The target is the acyl carrier protein AcpXL from Alphaproteobacteria.

Target sequence: MSSIQDRVIRIIAEQAVLEPSDVTLDSTLEDLGIDSLGLVESIFAIEEAFDISVPFNANEPSESDFDISSVRTIVAGIERLIAEQS

Starting nanobody, numbered sequentially along the chain: EVQLVESGGGLVQPGGSLTLSCAASGSIFSRGVAAWYRQAPGKKRELVAGISRSDSGRYMDSVKGRFTISRDNAKNSVYLQMNSLRAEDTAVYYCAAKGRDLYKDDGDHLYWGQGTLVTVSS

The predicted pose of the binder on its target:
């Protein structure tokens, strides 16, 4: 299984105060109860875990070059950024 | 009733500087993520800057290079240094932080301050 996927699920579960088994690829941050500051913290954790820079604007999420609509899209975005910034 | 307290706002001319402070007090202990938000009249609240548990900063584009977020864990405080201020920076600035009340056994919560007014006017 993808270690990137597993690591992202663990980061998100920690922010939501859930077990990793409660987080699926179809989960949304909203459905998991992650608030505005929790979102910012998640982005920080992702940047540190993968040594990447995430082009995300919390004030205009829909205009960001990083899709947070689901865990699946977050994983895909991280994979793209790792390939681009390595 | 103890929470986050902002200070340091005021009236300043364009190009000037201000330092905002946000102190967590009483039984609230915060070493997690914190952020400064702002809200100008008739506008939605926006994230200005955030600081991670490891003291990494993240900024909205319009303030990069002018604002610096920092933290002093010994003083349980978060700061926003604002330089090269512009009229569009005029807003009420709010501090927010993840922390826990040492008297409650229910984990981390989001806390907000009451706000401090910054007015940038010639």
């Amino acid at each position: 299984m993808s270690s990137i996927q597993d690591r992202v699920i663990r980061i998100i579960a920690e922010q939501a105060v859930l077990e990793p088994s409660d987080v699926t690829l179809d989960s949304t941050l909203e459905d998991l109860g992650i608030d505005s500051l929790g979102l910012v913290e998640s982005i920080f954790a992702i940047e540190e875990a993968f040594d990447i820079s995430v082009p995300f604007n919390a004030n205009e999420p829909s205009e960001s070059d990083f899709d947070i609509s689901s865990v699946r899209t977050i994983v895909a975005g991280i994979e793209r950024l790792i390939a681009e910034q390595s | 009733e103890v929470q986050l307290v902002e200070s340091g706002g005021g009236l300043v001319q364009p190009g000037g500087s201000l330092t905002l402070s946000c102190a967590a007090s009483g039984s609230i202990f915060s070493r997690g993520v914190a952020a400064w938000y702002r809200q100008a009249p008739g506008k939605k609240r926006e994230l200005v800057a955030g600081i991670s548990r490891s003291d990494s900063g993240r900024y909205m584009d319009s303030v990069k290079g002018r604002f610096t977020i920092s933290r002093d864990n010994a003083k349980n405080s978060v700061y926003l240094q604002m330089n090269s201020l512009r009229a569009e920076d005029t807003a009420v600035y709010y501090c927010a932080a993840k922390g826990r009340d040492l008297y409650k056994d229910d984990g981390d919560h989001l806390y907000w301050g009451q706000g401090t007014l910054v007015t940038v006017s010639s």

Every structure and binding effect described here is predicted by computation, not measured.

## Mutant 1: Ser56Arg and Lys98Arg

The binder's Ser56, in CDR2, only grazes target Phe44, while Lys98, in CDR3, forms a salt bridge with target Glu41. Modelled with arginine at both positions, the mutant is seemingly a stronger binder. Arg56 gains a salt bridge to target Glu47, and Arg98 bridges both Asp35 and Glu41, also packing against the latter. Arginine's long reach and broad charged tip probably suit this acidic surface. Both swaps carry forward into the incumbent, the best design so far.

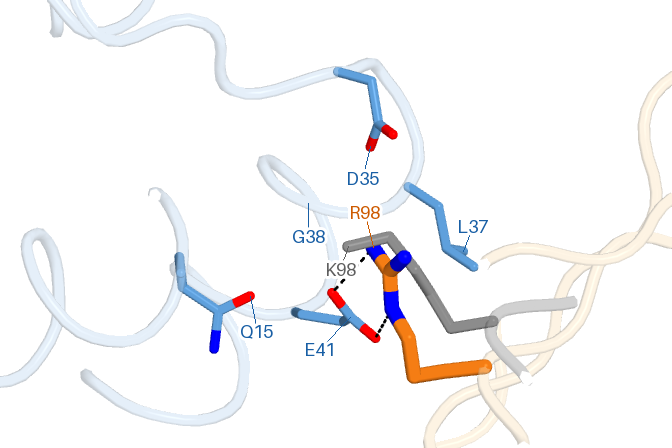
Lys98Arg, with the old side chain gray, the new one orange, and target residues including Asp35 and Glu41 blue. Only one of the repeated predictions is pictured each time, with dashes for its possible hydrogen bonds; only those that persist from model to model count as bonds in the text.

## Mutant 2: Gly50Asp and Arg58His

In CDR2, Gly50 brushes target Phe44. Arg58 rests on that ring, pairs with target Glu47 and hydrogen-bonds to the target backbone at Val54 and Phe56. With these swaps, the binder is predicted to hold the target far less firmly. No reliable bound arrangement emerges. Histidine may be too short to replace arginine, and aspartate adds negative charge near an acidic surface.

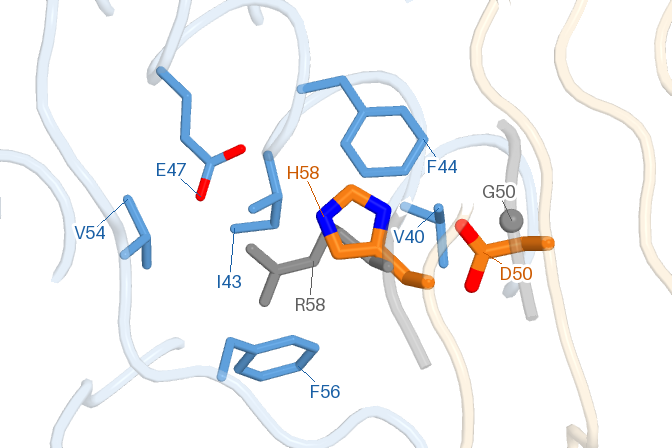
Arg58His and Gly50Asp, with target Phe44, Glu47, Val54 and Phe56.

## Mutant 3: Arg58Met and Arg98Asn

These two arginines supply salt bridges to target Glu47, Asp35 and Glu41. The mutant looks like a worse binder than the incumbent in the model. Met58 lies against target Val40, Ile43 and Phe44, while Asn98 scarcely reaches the target. Hydrophobic packing apparently does not repay the lost polar bonds.

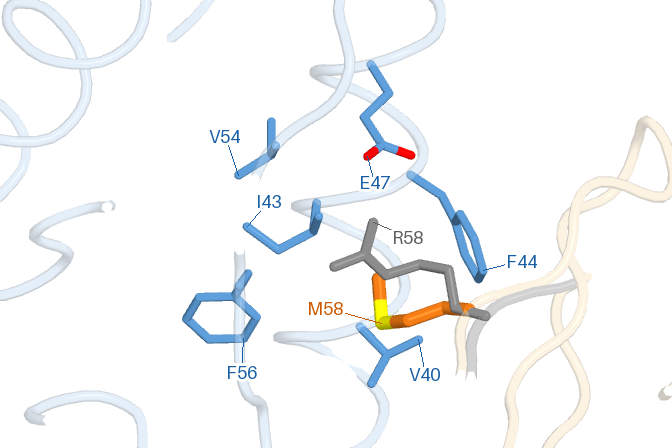
Arg58Met, with target Val40, Ile43, Phe44 and Glu47.

## Mutant 4: Val33Leu and Ser54Asn

Val33, in CDR1, nestles against target Leu37, Glu41 and Phe44, and Ser54, in CDR2, hydrogen-bonds to target Glu48. Predicted affinity falls sharply. Asn54 keeps that bond, and Leu33 adds target Val40. Binder Arg53 gains a salt bridge to Glu41, while Arg98 stops packing there. Leucine may disturb a close fit, but the contacts do not clearly explain so large a loss.

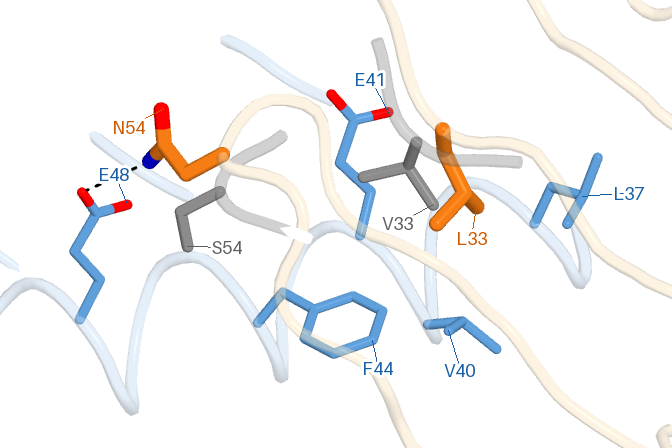
Val33Leu and Ser54Asn, with target Leu37, Glu41, Phe44 and Glu48.

## Mutant 5: Val33Asn and Ala97Thr

Val33 sits against a target helix, whose Leu37 is lightly touched by Ala97 of CDR3. The modelled mutant seems a weaker binder. Asn33 hydrogen-bonds to target Glu41 but gives up packing with Leu37 and Phe44, and Thr97 stays peripheral. The lost hydrophobic contact is the likely cost.

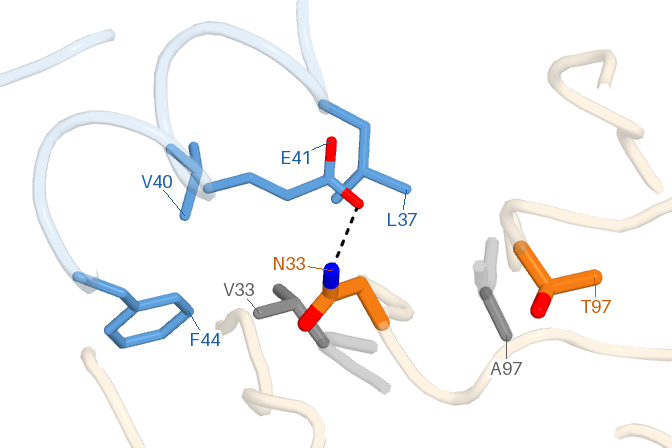
Val33Asn and Ala97Thr, with target Leu37, Glu41 and Phe44.

## Mutant 6: Arg58Tyr and Leu110Asp

Arg58 bonds to the target's Glu47 and backbone, and Leu110, in CDR3, leans on target Leu37. With these swaps, the computed grip is much looser. Tyr58 retains Phe44 contact and bonds to the backbone of target Ala58, but loses arginine's polar partners. Asp110 still meets Leu37, yet lies near target Asp35, so repulsion probably adds to the damage.

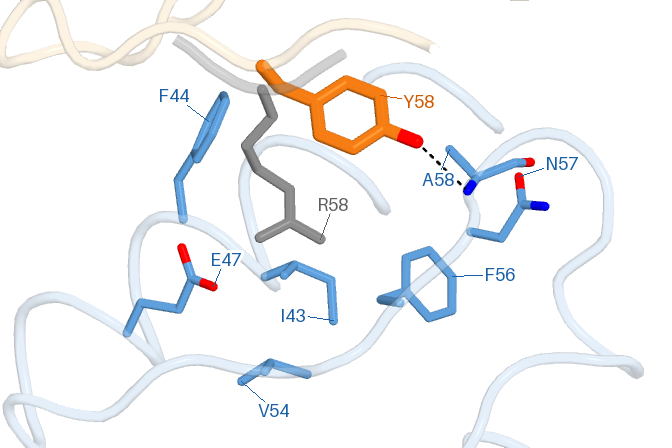
Arg58Tyr, with target Phe44, Glu47 and Ala58.

## Mutant 7: Val33Phe and Arg56Phe

Val33 contacts target Leu37, Glu41 and Phe44, and Arg56 pairs with target Glu47. The prediction is a much worse binder than the incumbent. Phe33 adds target Val40, and Phe56 trades the salt bridge for packing against target Glu48. Binder Glu46 now meets target Asn59, but binder Tyr37, Ser52 and Arg58 lose their respective links to target Ser36, Phe44 and Val54. The bulky rings may shift the whole interface.

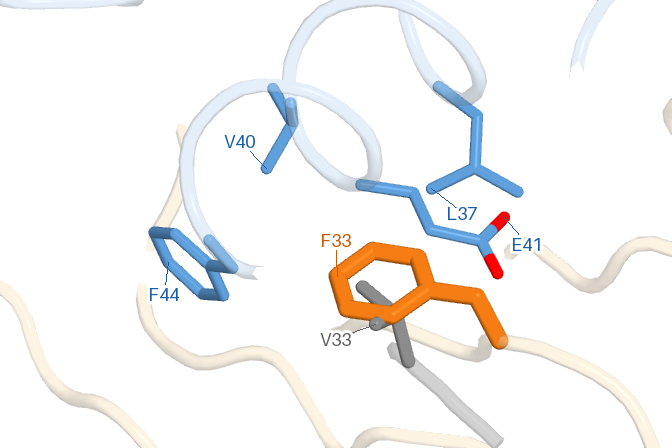
Val33Phe, with target Leu37, Val40, Glu41 and Phe44.

## Mutant 8: Arg58Val and Arg98Lys

Arg58 engages the target's Glu47 and backbone, while Arg98 spans its Asp35 and Glu41. Computed affinity drops steeply. Val58 keeps only the Phe44 packing, and Lys98 makes no salt bridge, although binder Arg53 picks up Glu41. Lysine did bridge Glu41 in the starting design, so its contacts seem to depend on the surrounding residues.

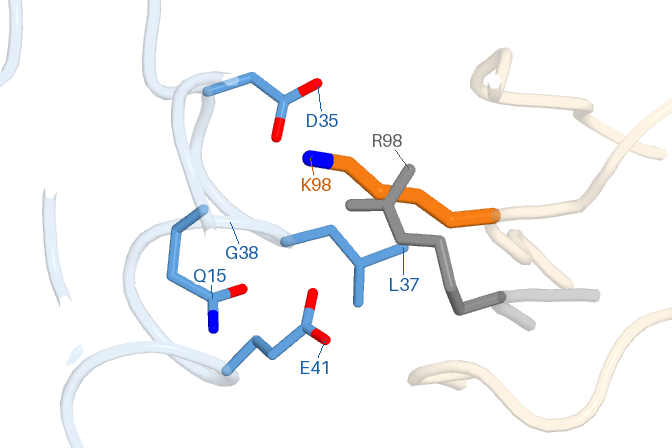
Arg98Lys, with target Gln15, Asp35 and Glu41.

## Mutant 9: Ile51Pro and Ser54Thr

Ile51, in CDR2, skims target Phe44, and Ser54 bonds to target Glu48. As modelled, this mutant appears far weaker at binding. Its placement on the target is uncertain, so contacts offer no explanation. Proline may distort the strand leading into the CDR2 loop.

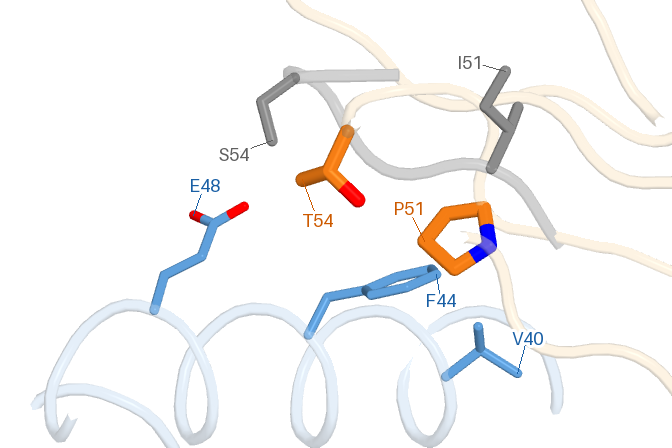
Ile51Pro and Ser54Thr laid onto the incumbent's pose, with target Val40, Phe44 and Glu48.

## Mutant 10: Val33Ala and Ala34Asn

Val33 packs against target Leu37, Glu41 and Phe44, while its neighbour Ala34 just reaches Leu37. The mutant is expected to hold the target much less firmly. Ala33 gains a backbone hydrogen bond to Glu41 but loses Leu37, and Asn34 makes no lasting contact. Alanine may underfill the site, and asparagine may strain the binder's fold.

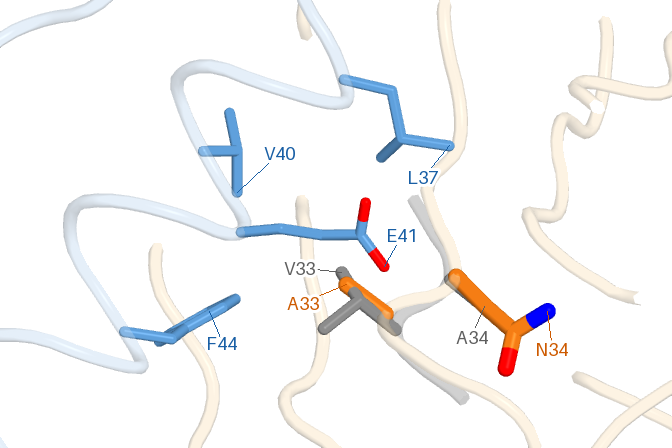
Val33Ala and Ala34Asn, with target Leu37, Glu41 and Phe44.

## Mutant 11: Ile51His and Arg98Tyr

Ile51 has marginal contact with target Phe44, whereas Arg98 pairs with target Asp35 and Glu41. In the model, this looks like a far poorer binder than the incumbent. No dependable complex results. Tyrosine cannot form salt bridges, and histidine may upset packing beneath CDR2.

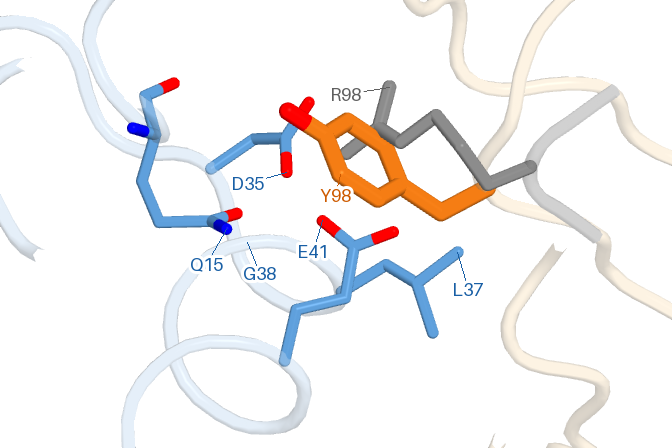
Arg98Tyr laid onto the incumbent's pose, with target Asp35, Leu37 and Glu41.

## Mutant 12: Ser52Pro and Arg58Leu

Ser52 and Arg58 both lie against target Phe44, and Arg58 adds its polar bonds. Predicted affinity falls a long way. The bound position is unresolved, but leucine cannot make those bonds, and proline could reshape CDR2.

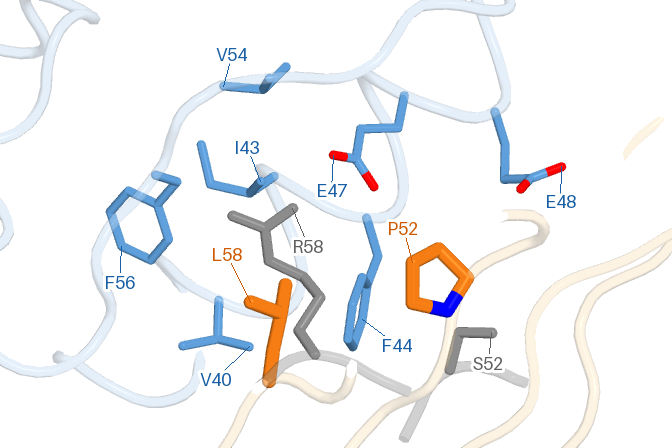
Arg58Leu and Ser52Pro, with target Phe44, Glu47 and Glu48.

## Mutant 13: Arg56Gly and Leu110Ile

Arg56 bridges to target Glu47, and Leu110 touches target Leu37. The computed complex suggests a weaker binder. Ile110 keeps Leu37 and adds packing with target Asp35, while Gly56 merely brushes Phe44. The missing salt bridge is a plausible cause, though neither swap is tested alone.

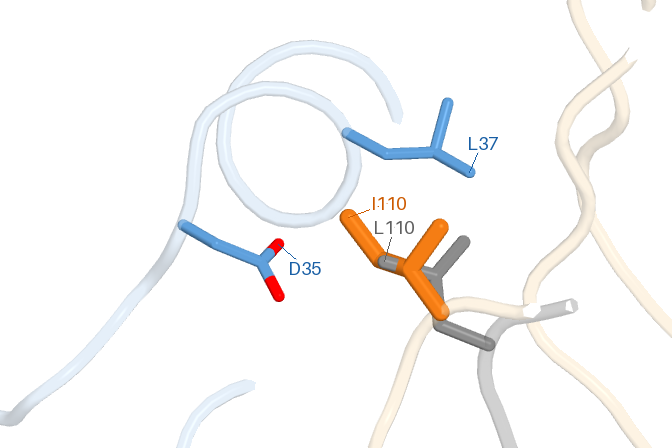
Leu110Ile, with target Asp35 and Leu37.

## Mutant 14: Val33Tyr and Arg58Phe

Val33 and Arg58 share target Phe44 among their partners. With aromatic rings at both positions, the predicted hold is far weaker. The model settles on no trustworthy placement. Tyrosine may crowd the target helix, and phenylalanine lacks arginine's charge and hydrogen-bond donors.

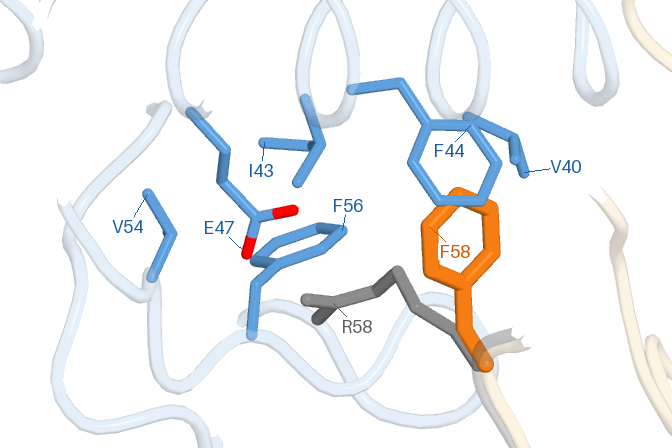
Arg58Phe laid onto the incumbent's pose, with target Phe44, Glu47, Val54 and Phe56.

## Mutant 15: Val33Lys and Ala96Val

Val33 packs against target Leu37, Glu41 and Phe44, while Ala96 of CDR3 hardly touches Leu37. This mutant is predicted to bind much worse than the incumbent. Its contacts cannot be assigned reliably. Despite nearby Glu41, lysine may be too long and polar here, and Val96 may crowd the binder's interior.

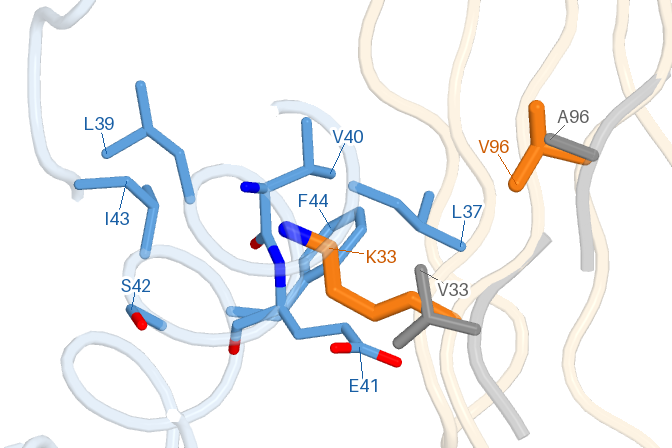
Val33Lys and Ala96Val laid onto the incumbent's pose, with target Leu37, Glu41 and Phe44.

## Mutant 16: Ile51Arg and Arg56Lys

Ile51 grazes target Phe44, and Arg56 pairs with target Glu47. Modelled affinity declines sharply. Both new residues only skim Phe44, and the salt bridge disappears, although binder Arg98 gains packing with target Leu37. Positive charge alone seems insufficient at 56, or Arg51 may displace the loop.

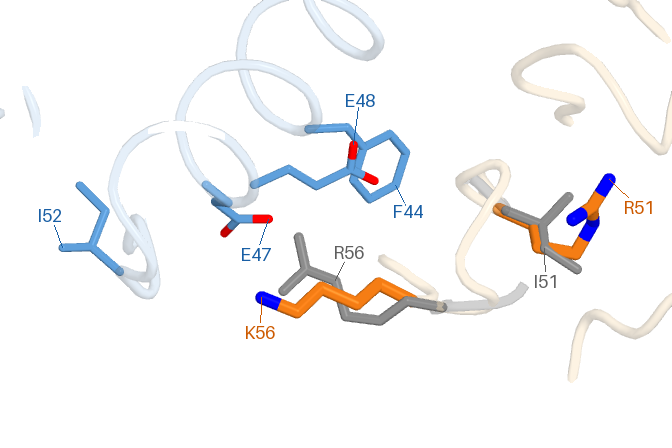
Arg56Lys and Ile51Arg, with target Phe44, Glu47 and Glu48.

## Mutant 17: Arg98Gln and Leu110Gln

Arg98 bridges target Asp35 and Glu41, and Leu110 rests on target Leu37. The modelled mutant seems about the same as a binder, so the incumbent stays. Both glutamines pack against Leu37, with Gln98 hydrogen-bonding to target Gln15 and Gln110 to Asp35. These neutral contacts may offset the lost salt bridges.

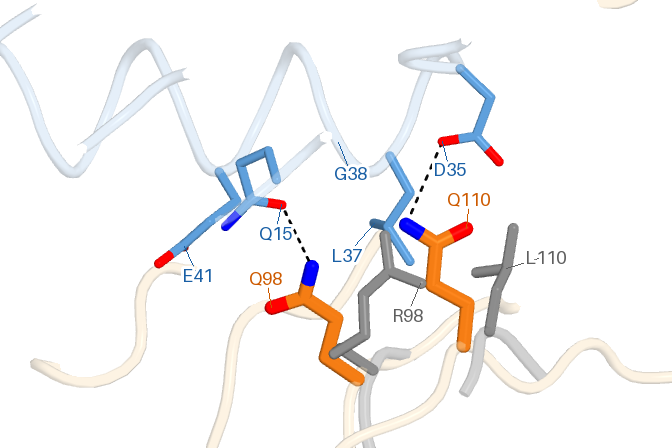
Arg98Gln and Leu110Gln, with target Gln15, Asp35 and Leu37.

## Mutant 18: Val33Lys and Arg98Val

Val33 and Arg98 both contact target Glu41, the valine also meeting Leu37 and Phe44. With these swaps, the binder is expected to grip far less firmly. No convincing bound structure emerges. Lysine again may fit poorly at 33, and valine at 98 offers none of the side-chain bonds of arginine or glutamine.

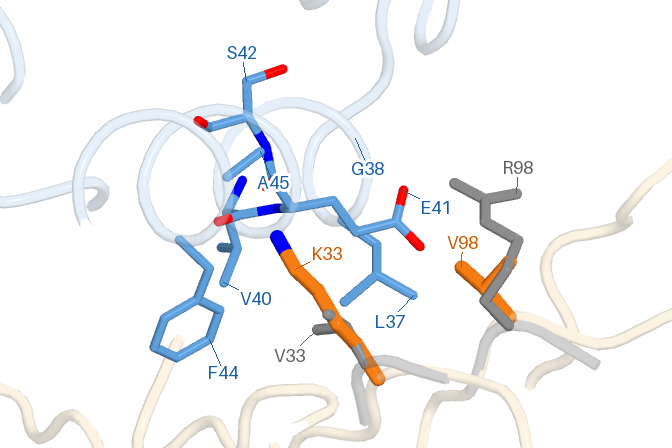
Val33Lys and Arg98Val laid onto the incumbent's pose, with target Leu37, Glu41 and Phe44.

## Mutant 19: Gly32Arg and Gly57Thr

Neither Gly32 in CDR1 nor Gly57 in CDR2 touches the target consistently. In the prediction, this mutant looks like a better binder than the incumbent. Arg32 forms a salt bridge with target Glu41, and Thr57 lightly meets target Phe44. Binder Arg56 now packs against Phe44, while Arg98 loses its Glu41 packing but keeps both salt bridges. The added charge pair probably helps, and replacing glycines may steady the loops. Both swaps are kept.

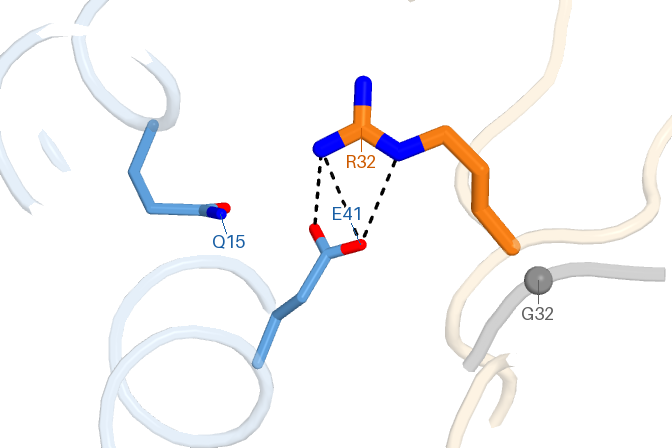
Gly32Arg, with target Gln15 and Glu41.

## What the predictions favor

The best design carries Gly32Arg, Ser56Arg, Gly57Thr and Lys98Arg. It is predicted to bind far better than the starting nanobody, with moderate confidence in its modelled interface.

Final sequence: EVQLVESGGGLVQPGGSLTLSCAASGSIFSRRVAAWYRQAPGKKRELVAGISRSDRTRYMDSVKGRFTISRDNAKNSVYLQMNSLRAEDTAVYYCAARGRDLYKDDGDHLYWGQGTLVTVSS

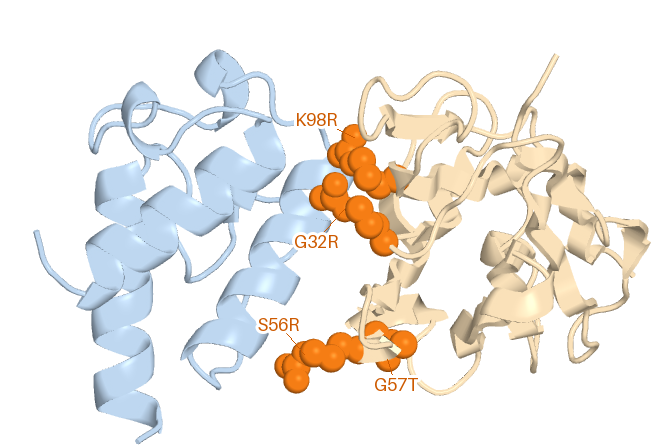
The final complex, with the target pale blue, the binder pale orange and the changed side chains as orange spheres.

The predictions favor close packing on the target's Leu37 and Phe44, surrounded by arginines that reach its acidic residues. Binder Arg32 pairs with target Glu41, Arg98 with Asp35 and Glu41, and Arg56 and Arg58 with Glu47. Arg58 also bonds to the target backbone, and every mutant replacing it fares worse. The same holds for Val33, where a compact hydrophobic side chain seems best. Positions 98 and 110 allow some freedom, since paired glutamines roughly match arginine and leucine.

Supporting contacts come from the binder's small Ser52 and Ser54, at target Phe44 and Glu48. In the framework, the untested Tyr37 meets target Ser36, and Leu47, also untested, meets target Val40 and Asn59.

The predictions discourage larger, smaller or polar residues at 33, loss of arginine at 56 or 58, acidic residues at 50 or 110, proline at 51 or 52, and other replacements of Ile51. Because the swaps all come in pairs, each single-position preference remains an inference.